Biochemist: What surface does this nanobody cover on its target, a DUF2155 domain-containing protein from Alphaproteobacteria?

The target sequence is: MKRFALIAALLAATGATAQQKAQSGPGAMLRGLDKVSGQTVDVEMRNGQTLPVFGLDVALGDCRYPADNPTGDAFAYLTIWEKGRTDQLFDGWMIATSPALNALDHARYDVWVMRCITASGD

The starting nanobody is: EVQLVESGGGLVQPGGSLRLSCAASGFTELFPLMGWFRQAPGQEREFVAAIFIIGNMIDYSDSAEGRFTISRDNAKNTVYLQMNSLKPEDTGVYFCARDFSRSIDSPNTVWGQGTQVTVSS

Predicted structure:
Amino acid sequence: MKRFALIAALLAATGATAQQKAQSGPGAMLRGLDKVSGQTVDVEMRNGQTLPVFGLDVALGDCRYPADNPTGDAFAYLTIWEKGRTDQLFDGWMIATSPALNALDHARYDVWVMRCITASGD
Amino acid sequence: EVQLVESGGGLVQPGGSLRLSCAASGFTELFPLMGWFRQAPGQEREFVAAIFIIGNMIDYSDSAEGRFTISRDNAKNTVYLQMNSLKPEDTGVYFCARDFSRSIDSPNTVWGQGTQVTVSS
């Protein structure tokens, strides 16, 4: 048995959801994990900002959330690379409610989106 | 390898309608984000509409809101842009895109070849 069985149940729950308008927030709350030490860090980022997260550099391009339910999900566009390297580890959208769909693949570090900073919290 | 193929462009009168299609091939998993950009002569590409497949979220530019509707057919891996009440300023090449931010600078964005839309008075 593989750890992917839960994905099928979640897809069934989302199949009846009506379309929602996305709204851009000015930033995102991310969480990083160092798997070796077990330490975590929460990082508040603004759109266009690049900040270090452990041994990684993380750039936030945008954070989108459901306009009618701002805490219901978060879609963050992230670009991630190791410090001192030029090749990207990740460049795309991460989804707060589906973190395994498009996760960072790194042996030591993990980074994911917790939520968008909403327009009211500008 | 994912390829995006646009169709449905053409010449139309002001006030008319067109339906653009973007078929994705070579991709069997969920598309996290697909959408449309357009480029008028001498201008940068600009965002028109997006659909986030996982969250069923949609997003429109100010110029598209109320006139254009983005939708999808998961069975065909196809995204549509229904364009109504077309105006001459909507003239341009319309590109389908995958995995974009609203900035066109991302190197990982997958672009189609484009389809011409001409709205002539």
């Amino acid at each position: 048995m593989k750890r992917f069985a839960l994905i099928a149940a979640l897809l069934a729950a989302t199949g009846a959801t009506a379309q929602q308008k996305a709204q851009s927030g000015p930033g995102a709350m991310l969480r990083g994990l160092d798997k070796v030490s077990g330490q975590t860090v929460d990082v508040e980022m603004r759109n266009g900002q690049t900040l270090p997260v452990f041994g990684l550099d993380v750039a936030l391009g945008d954070c989108r959330y459901p306009a009618d339910n701002p805490t219901g999900d978060a879609f963050a566009y992230l670009t991630i690379w190791e410090k001192g390297r030029t090749d990207q580890l990740f460049d795309g959208w991460m989804i707060a409610t589906s973190p395994a769909l498009n996760a960072l693949d790194h042996a030591r570090y993990d980074v994911w989106v917790m939520r968008c900073i909403t327009a009211s919290g500008d | 390898e994912v390829q995006l193929v646009e169709s449905g462009g053409g010449l139309v009168q002001p006030g008319g309608s067109l339906r653009l299609s973007c078929a994705a091939s070579g991709f069997t998993e969920l598309f996290p984000l697909m959408g449309w950009f357009r480029q008028a002569p001498g201008q940068e590409r600009e965002f028109v509409a997006a659909i986030f497949i996982i969250g069923n979220m949609i997003d429109y530019s100010d110029s598209a809101e109320g006139r254009f509707t983005i939708s999808r057919d998961n069975a065909k891996n196809t995204v549509y842009l229904q364009m109504n009440s077309l105006k001459p300023e909507d003239t341009g090449v319309y590109f389908c895109a995958r995995d974009f931010s609203r900035s066109i600078d991302s190197p990982n964005t997958v672009w189609g070849q484009g389809t011409q839309v001409t709205v002539s008075s």

Structural biologist: It covers a set of strands bearing aromatic and charged side chains, plus neighboring loops and a bit of helix. All structures and effects here come from a structure prediction model, not measurement, and real binding may differ. Numbering runs sequentially along each chain, not by an antibody scheme.

Biochemist: Each mutant is compared with the parent, the best design so far. What does p.Asp59Tyr do in CDR2?

Structural biologist: Asp59 touches target Ala22 and forms a salt bridge with target Arg64. The predicted effect is strongly negative. The mutant cannot be placed reliably on the target, possibly because a bulky, neutral ring replaces the arginine's charge partner.

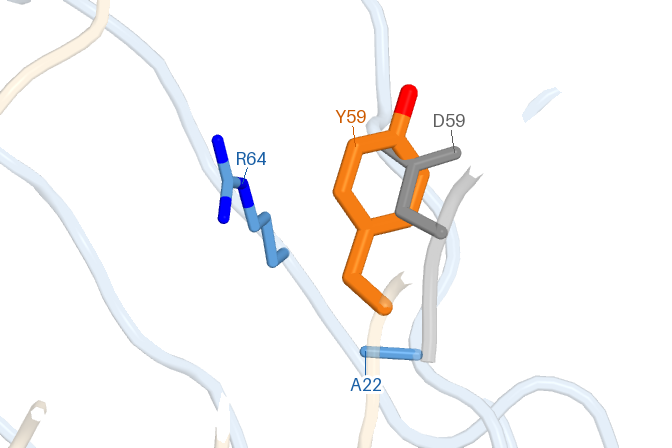
The p.Asp59Tyr site, with the old side chain gray, the new one orange, and target Ala22 and Arg64 blue. These views use one predicted model apiece and draw its polar contacts as dashes; the text follows the consensus of the predictions, so the two can differ.

Biochemist: And p.Asn108His, in CDR3?

Structural biologist: Asn108 hydrogen-bonds to the side chain and backbone of target Asp91. Predicted affinity is essentially unchanged, so the parent stays. Histidine gives up the backbone bond but adds one to target Gln88, perhaps an even trade.

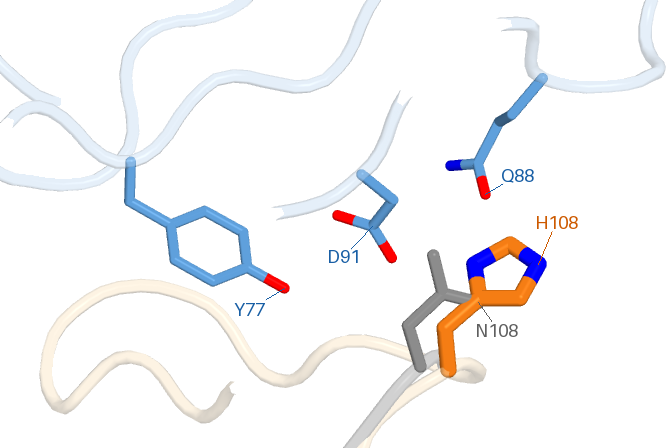
The p.Asn108His site with target Tyr77, Gln88 and Asp91.

Biochemist: What about nearby p.Ser106Leu?

Structural biologist: Ser106 hydrogen-bonds to target Tyr77 and Asp91. The mutation is computed to be neutral and is not kept. Leucine rests against Tyr77, which may offset losing those bonds and the one from binder Phe100's backbone to target Trp93.

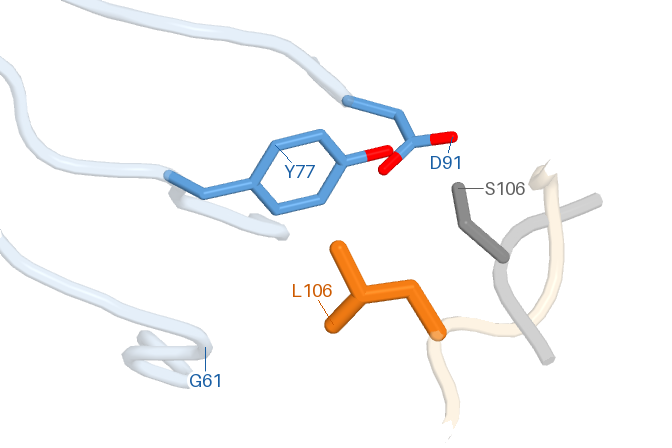
The p.Ser106Leu site with target Gly61, Tyr77 and Asp91.

Biochemist: How does p.Leu33Val fare in CDR1?

Structural biologist: Leu33 lies against target Trp93. Predicted affinity is much higher, and this mutant becomes the parent. Valine keeps that contact, while binder Phe52 exchanges Trp93 for target Ala22 and binder Ser103 gains a hydrogen bond to target Asp62. The shorter side chain probably lets the neighboring loops settle better.

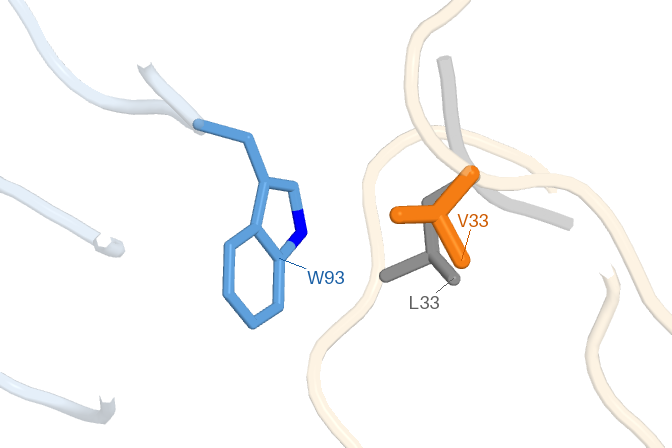
The p.Leu33Val site with target Trp93.

Biochemist: And next door, p.Pro32Trp?

Structural biologist: Pro32 nestles against target Phe75, Trp93 and Ile95. The change is computed to be very unfavorable. Tryptophan reaches target Leu101 and Asn102 but leaves Phe75, and binder Phe52 returns from Ala22 to Trp93. This hydrophobic patch seems to suit a compact, rigid residue.

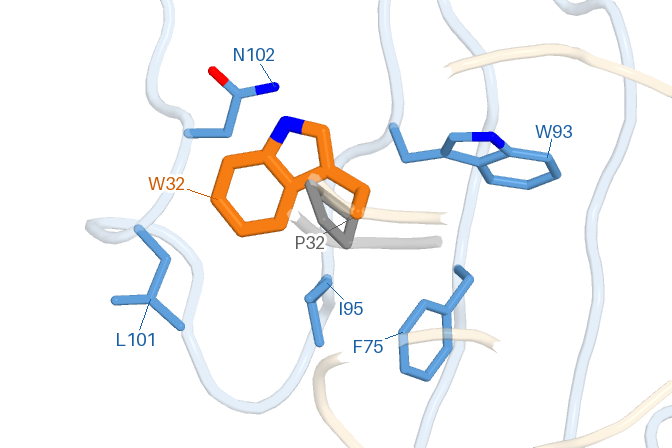
The p.Pro32Trp site with target Phe75, Trp93, Ile95, Leu101 and Asn102.

Biochemist: What happens with p.Phe52Trp in CDR2?

Structural biologist: Phe52 contacts target Ala22, Arg64 and Phe75. Predicted affinity is lower. Tryptophan retains these partners and adds Trp93, so lost contacts are not the explanation. The larger ring may undo the fit that binder Val33 allows.

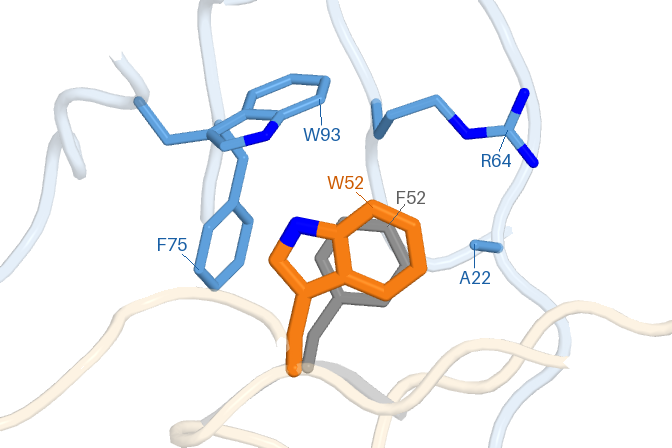
The p.Phe52Trp site with target Ala22, Arg64, Phe75 and Trp93.

Biochemist: And p.Asp99Met, in CDR3?

Structural biologist: Asp99 only grazes target Tyr77. The predicted effect is negative. Methionine's backbone bonds to target Trp93 and binder Phe100 gains contacts, but binder Ser103 and Ile104 lose target Asp62 and Gly61, respectively. Aspartate may help shape the loop.

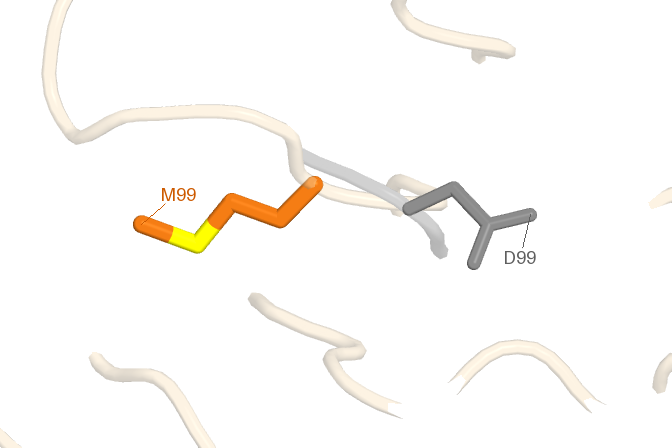
The p.Asp99Met site, with no target residue near enough to draw.

Biochemist: What does p.Ile58Gln do?

Structural biologist: Ile58, in CDR2, lies along target Gln19, Gln20 and Lys21, pairing backbone to backbone with Gln20 and Ala22. The mutation is computed to be unfavorable. Glutamine preserves the pairing and hydrogen-bonds to Gln19, but no longer packs against Gln20 or Lys21. A flexible, polar side chain may support this strand-like arrangement less well.

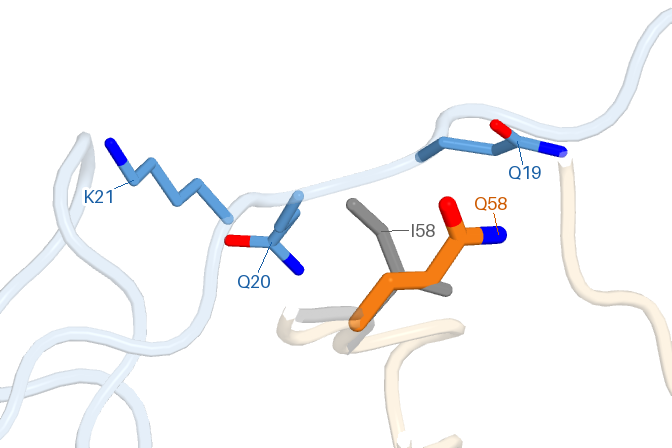
The p.Ile58Gln site with target Gln19, Gln20 and Lys21.

Biochemist: And beside it, p.Met57Tyr?

Structural biologist: Met57 sits among target Ala22, Arg64, Tyr65, Pro66 and Phe75. Predicted affinity is far lower. No dependable bound arrangement emerges, so I can only infer that a rigid ring fits poorly where methionine can bend.

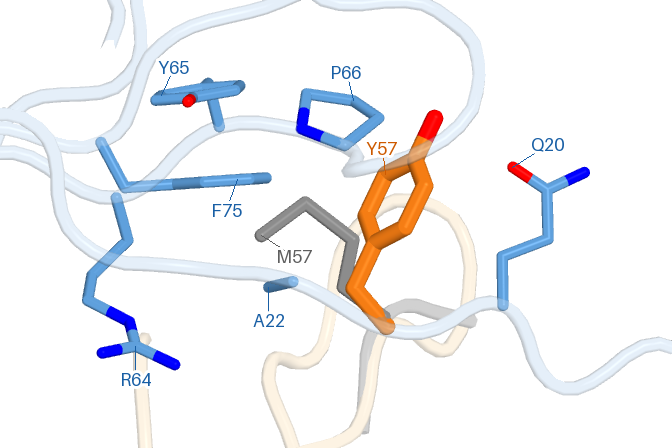
The p.Met57Tyr site with target Ala22, Arg64, Tyr65, Pro66 and Phe75.

Biochemist: How about p.Ser106Thr?

Structural biologist: In the current parent, Ser106 touches and hydrogen-bonds to target Tyr77. The predicted effect is positive, so Thr106 joins Val33 in the parent. Threonine leans on Tyr77 without the bond, and binder Asn108 loses its packing against target Asp91. Since leucine is neutral in the starting design, a small branched residue may fit the ring best, though the contacts alone don't explain the gain.

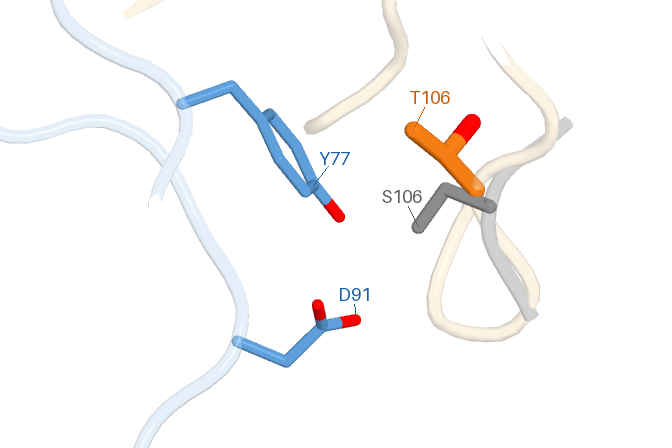
The p.Ser106Thr site with target Tyr77 and Asp91.

Biochemist: What comes of p.Met57Phe?

Structural biologist: Met57 still occupies its niche between target Ala22, Arg64, Tyr65, Pro66 and Phe75. The swap is computed to be unfavorable. Phenylalanine keeps only Pro66 and Phe75 of these, meeting target Gln20 and Asp73 instead, and binder Gly55 loses its backbone bond to Gln20. Taken with tyrosine, this suggests that the ring itself is the difficulty.

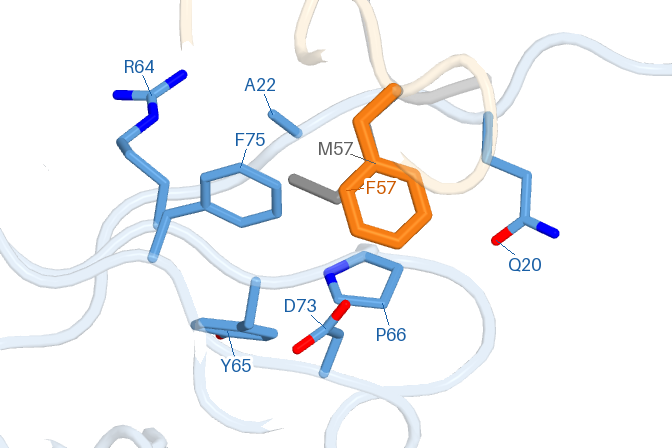
The p.Met57Phe site with target Gln20, Ala22, Arg64, Tyr65, Pro66, Asp73 and Phe75.

Biochemist: And p.Ile58Val?

Structural biologist: Ile58 runs alongside target Gln19 through Lys21, as before. Predicted affinity is higher, and Val58 is carried forward. Valine keeps the backbone pairing and packs only against Gln19. Glutamine sheds the same contacts with the opposite result, so the benefit may come from valine's small size and its beta-branching, which favors an extended backbone.

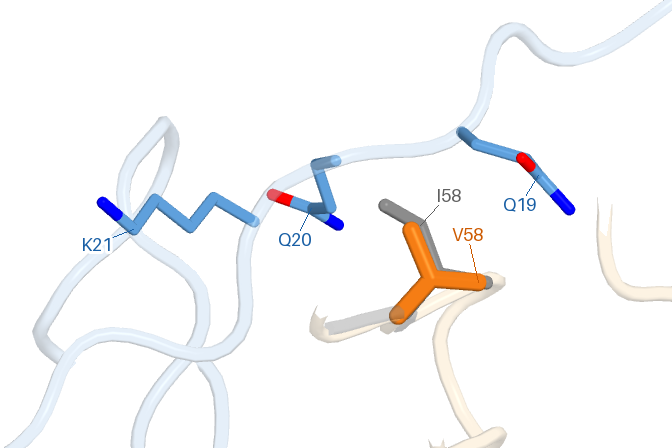
The p.Ile58Val site with target Gln19, Gln20 and Lys21.

Biochemist: What about p.Phe31Arg in CDR1?

Structural biologist: Phe31 has no consistent partner on the target. The predicted effect is large and negative. Arginine just brushes target Asn102, while binder Pro32 and Ile53 lose target Phe75, and binder Gly55 loses its bond to target Gln20. Phenylalanine probably braces the binding loops from within.

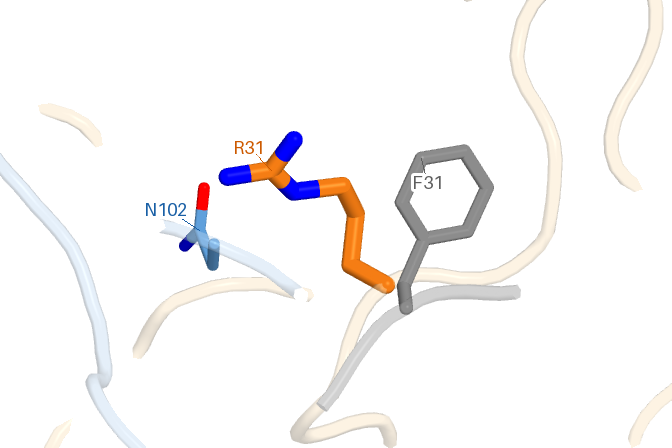
The p.Phe31Arg site with target Asn102.

Biochemist: How does p.Asn108Ser compare with the parent?

Structural biologist: Asn108 now hydrogen-bonds to target Gln88 and Asp91. Predicted affinity hardly moves, and asparagine stays. Serine bonds only to Asp91, a partner shared by asparagine and histidine, so that link may suffice.

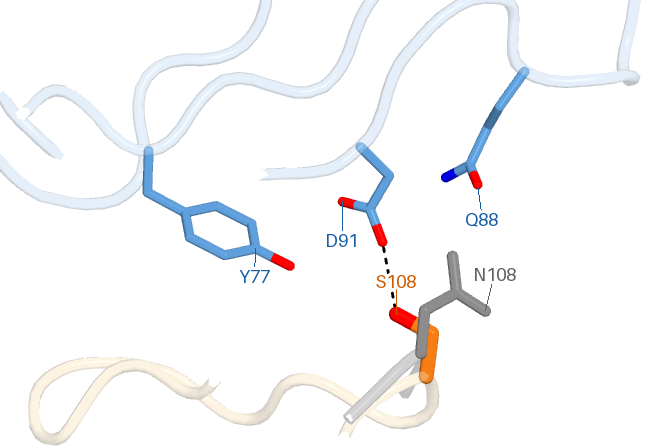
The p.Asn108Ser site with target Tyr77, Gln88 and Asp91.

Biochemist: And p.Asp99Ser?

Structural biologist: Asp99 still makes only glancing contact with target Tyr77. This mutation is computed to be highly unfavorable. Serine skims target Trp93, binder Pro32 and Ile53 come off target Phe75, and binder Ser101 loses its bond to target Asp62. As with methionine, the losses lie elsewhere, suggesting that aspartate organizes the loops.

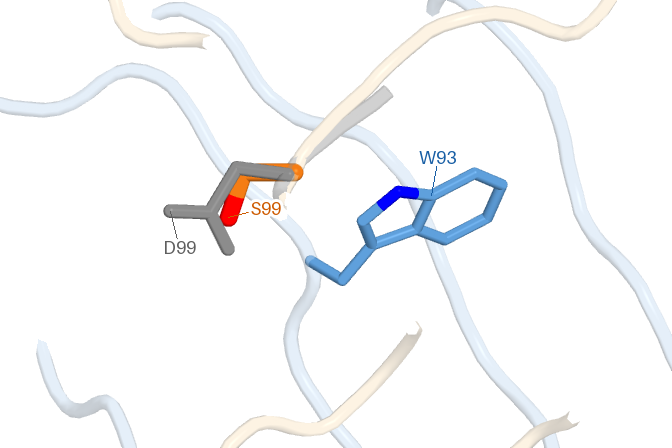
The p.Asp99Ser site with target Trp93.

Biochemist: What does p.Ile54Val do in CDR2?

Structural biologist: Ile54 touches target Ile95. The predicted effect is negligible, leaving the parent unchanged. Valine meets target Phe75 instead, apparently exchanging one hydrophobic contact for a comparable one.

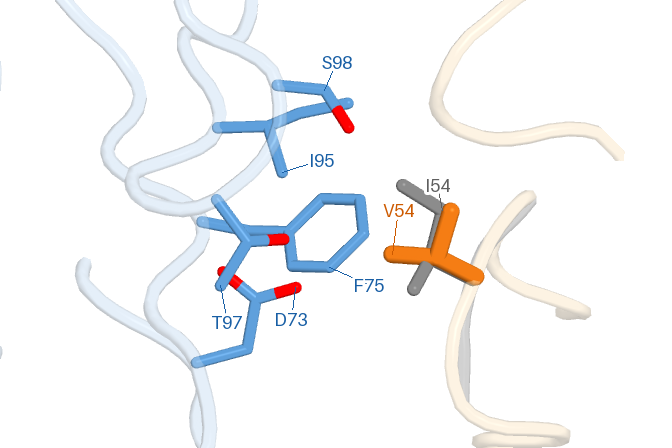
The p.Ile54Val site with target Asp73, Phe75, Ile95, Thr97 and Ser98.

Biochemist: Which design is best overall?

Structural biologist: The one carrying p.Leu33Val, p.Ile58Val and p.Ser106Thr. Its predicted affinity is much higher than the starting nanobody's, and its interface is modelled with confidence.

Its sequence is: EVQLVESGGGLVQPGGSLRLSCAASGFTELFPVMGWFRQAPGQEREFVAAIFIIGNMVDYSDSAEGRFTISRDNAKNTVYLQMNSLKPEDTGVYFCARDFSRSIDTPNTVWGQGTQVTVSS

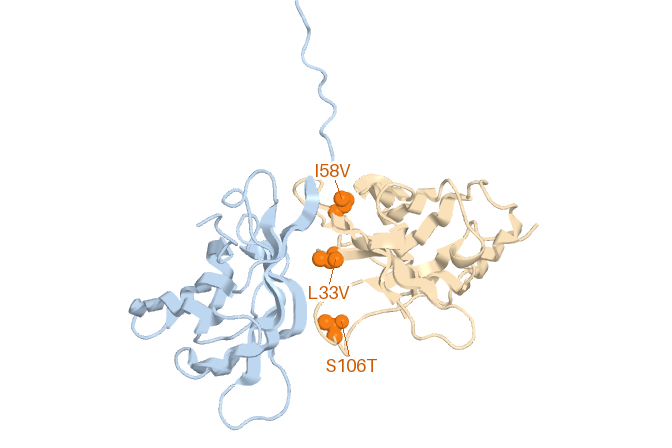
The whole final complex, with the target pale blue, the binder pale orange and the side chains that differ from the start as orange spheres.

Biochemist: So what does this target want from a binder?

Structural biologist: The predictions favor compact residues against its aromatic surface: binder Pro32 and Val33 at target Trp93, and binder Thr106 at target Tyr77. In CDR2, they favor Phe52 and a flexible Met57 against target Ala22, Arg64 and Phe75, a small beta-branched Val58 pairing with the target's strand, and an acidic Asp59 opposite Arg64.

They also favor keeping binder Phe31 and Asp99, which seem to support the loops despite scarcely meeting the target. Binder position 108 tolerates other hydrogen-bonding partners for target Asp91, and position 54 accepts isoleucine or valine. The changes to avoid in the binder are tryptophan at 32 or 52, aromatic rings at 57, tyrosine in place of the acid at 59, and a long polar side chain at 58.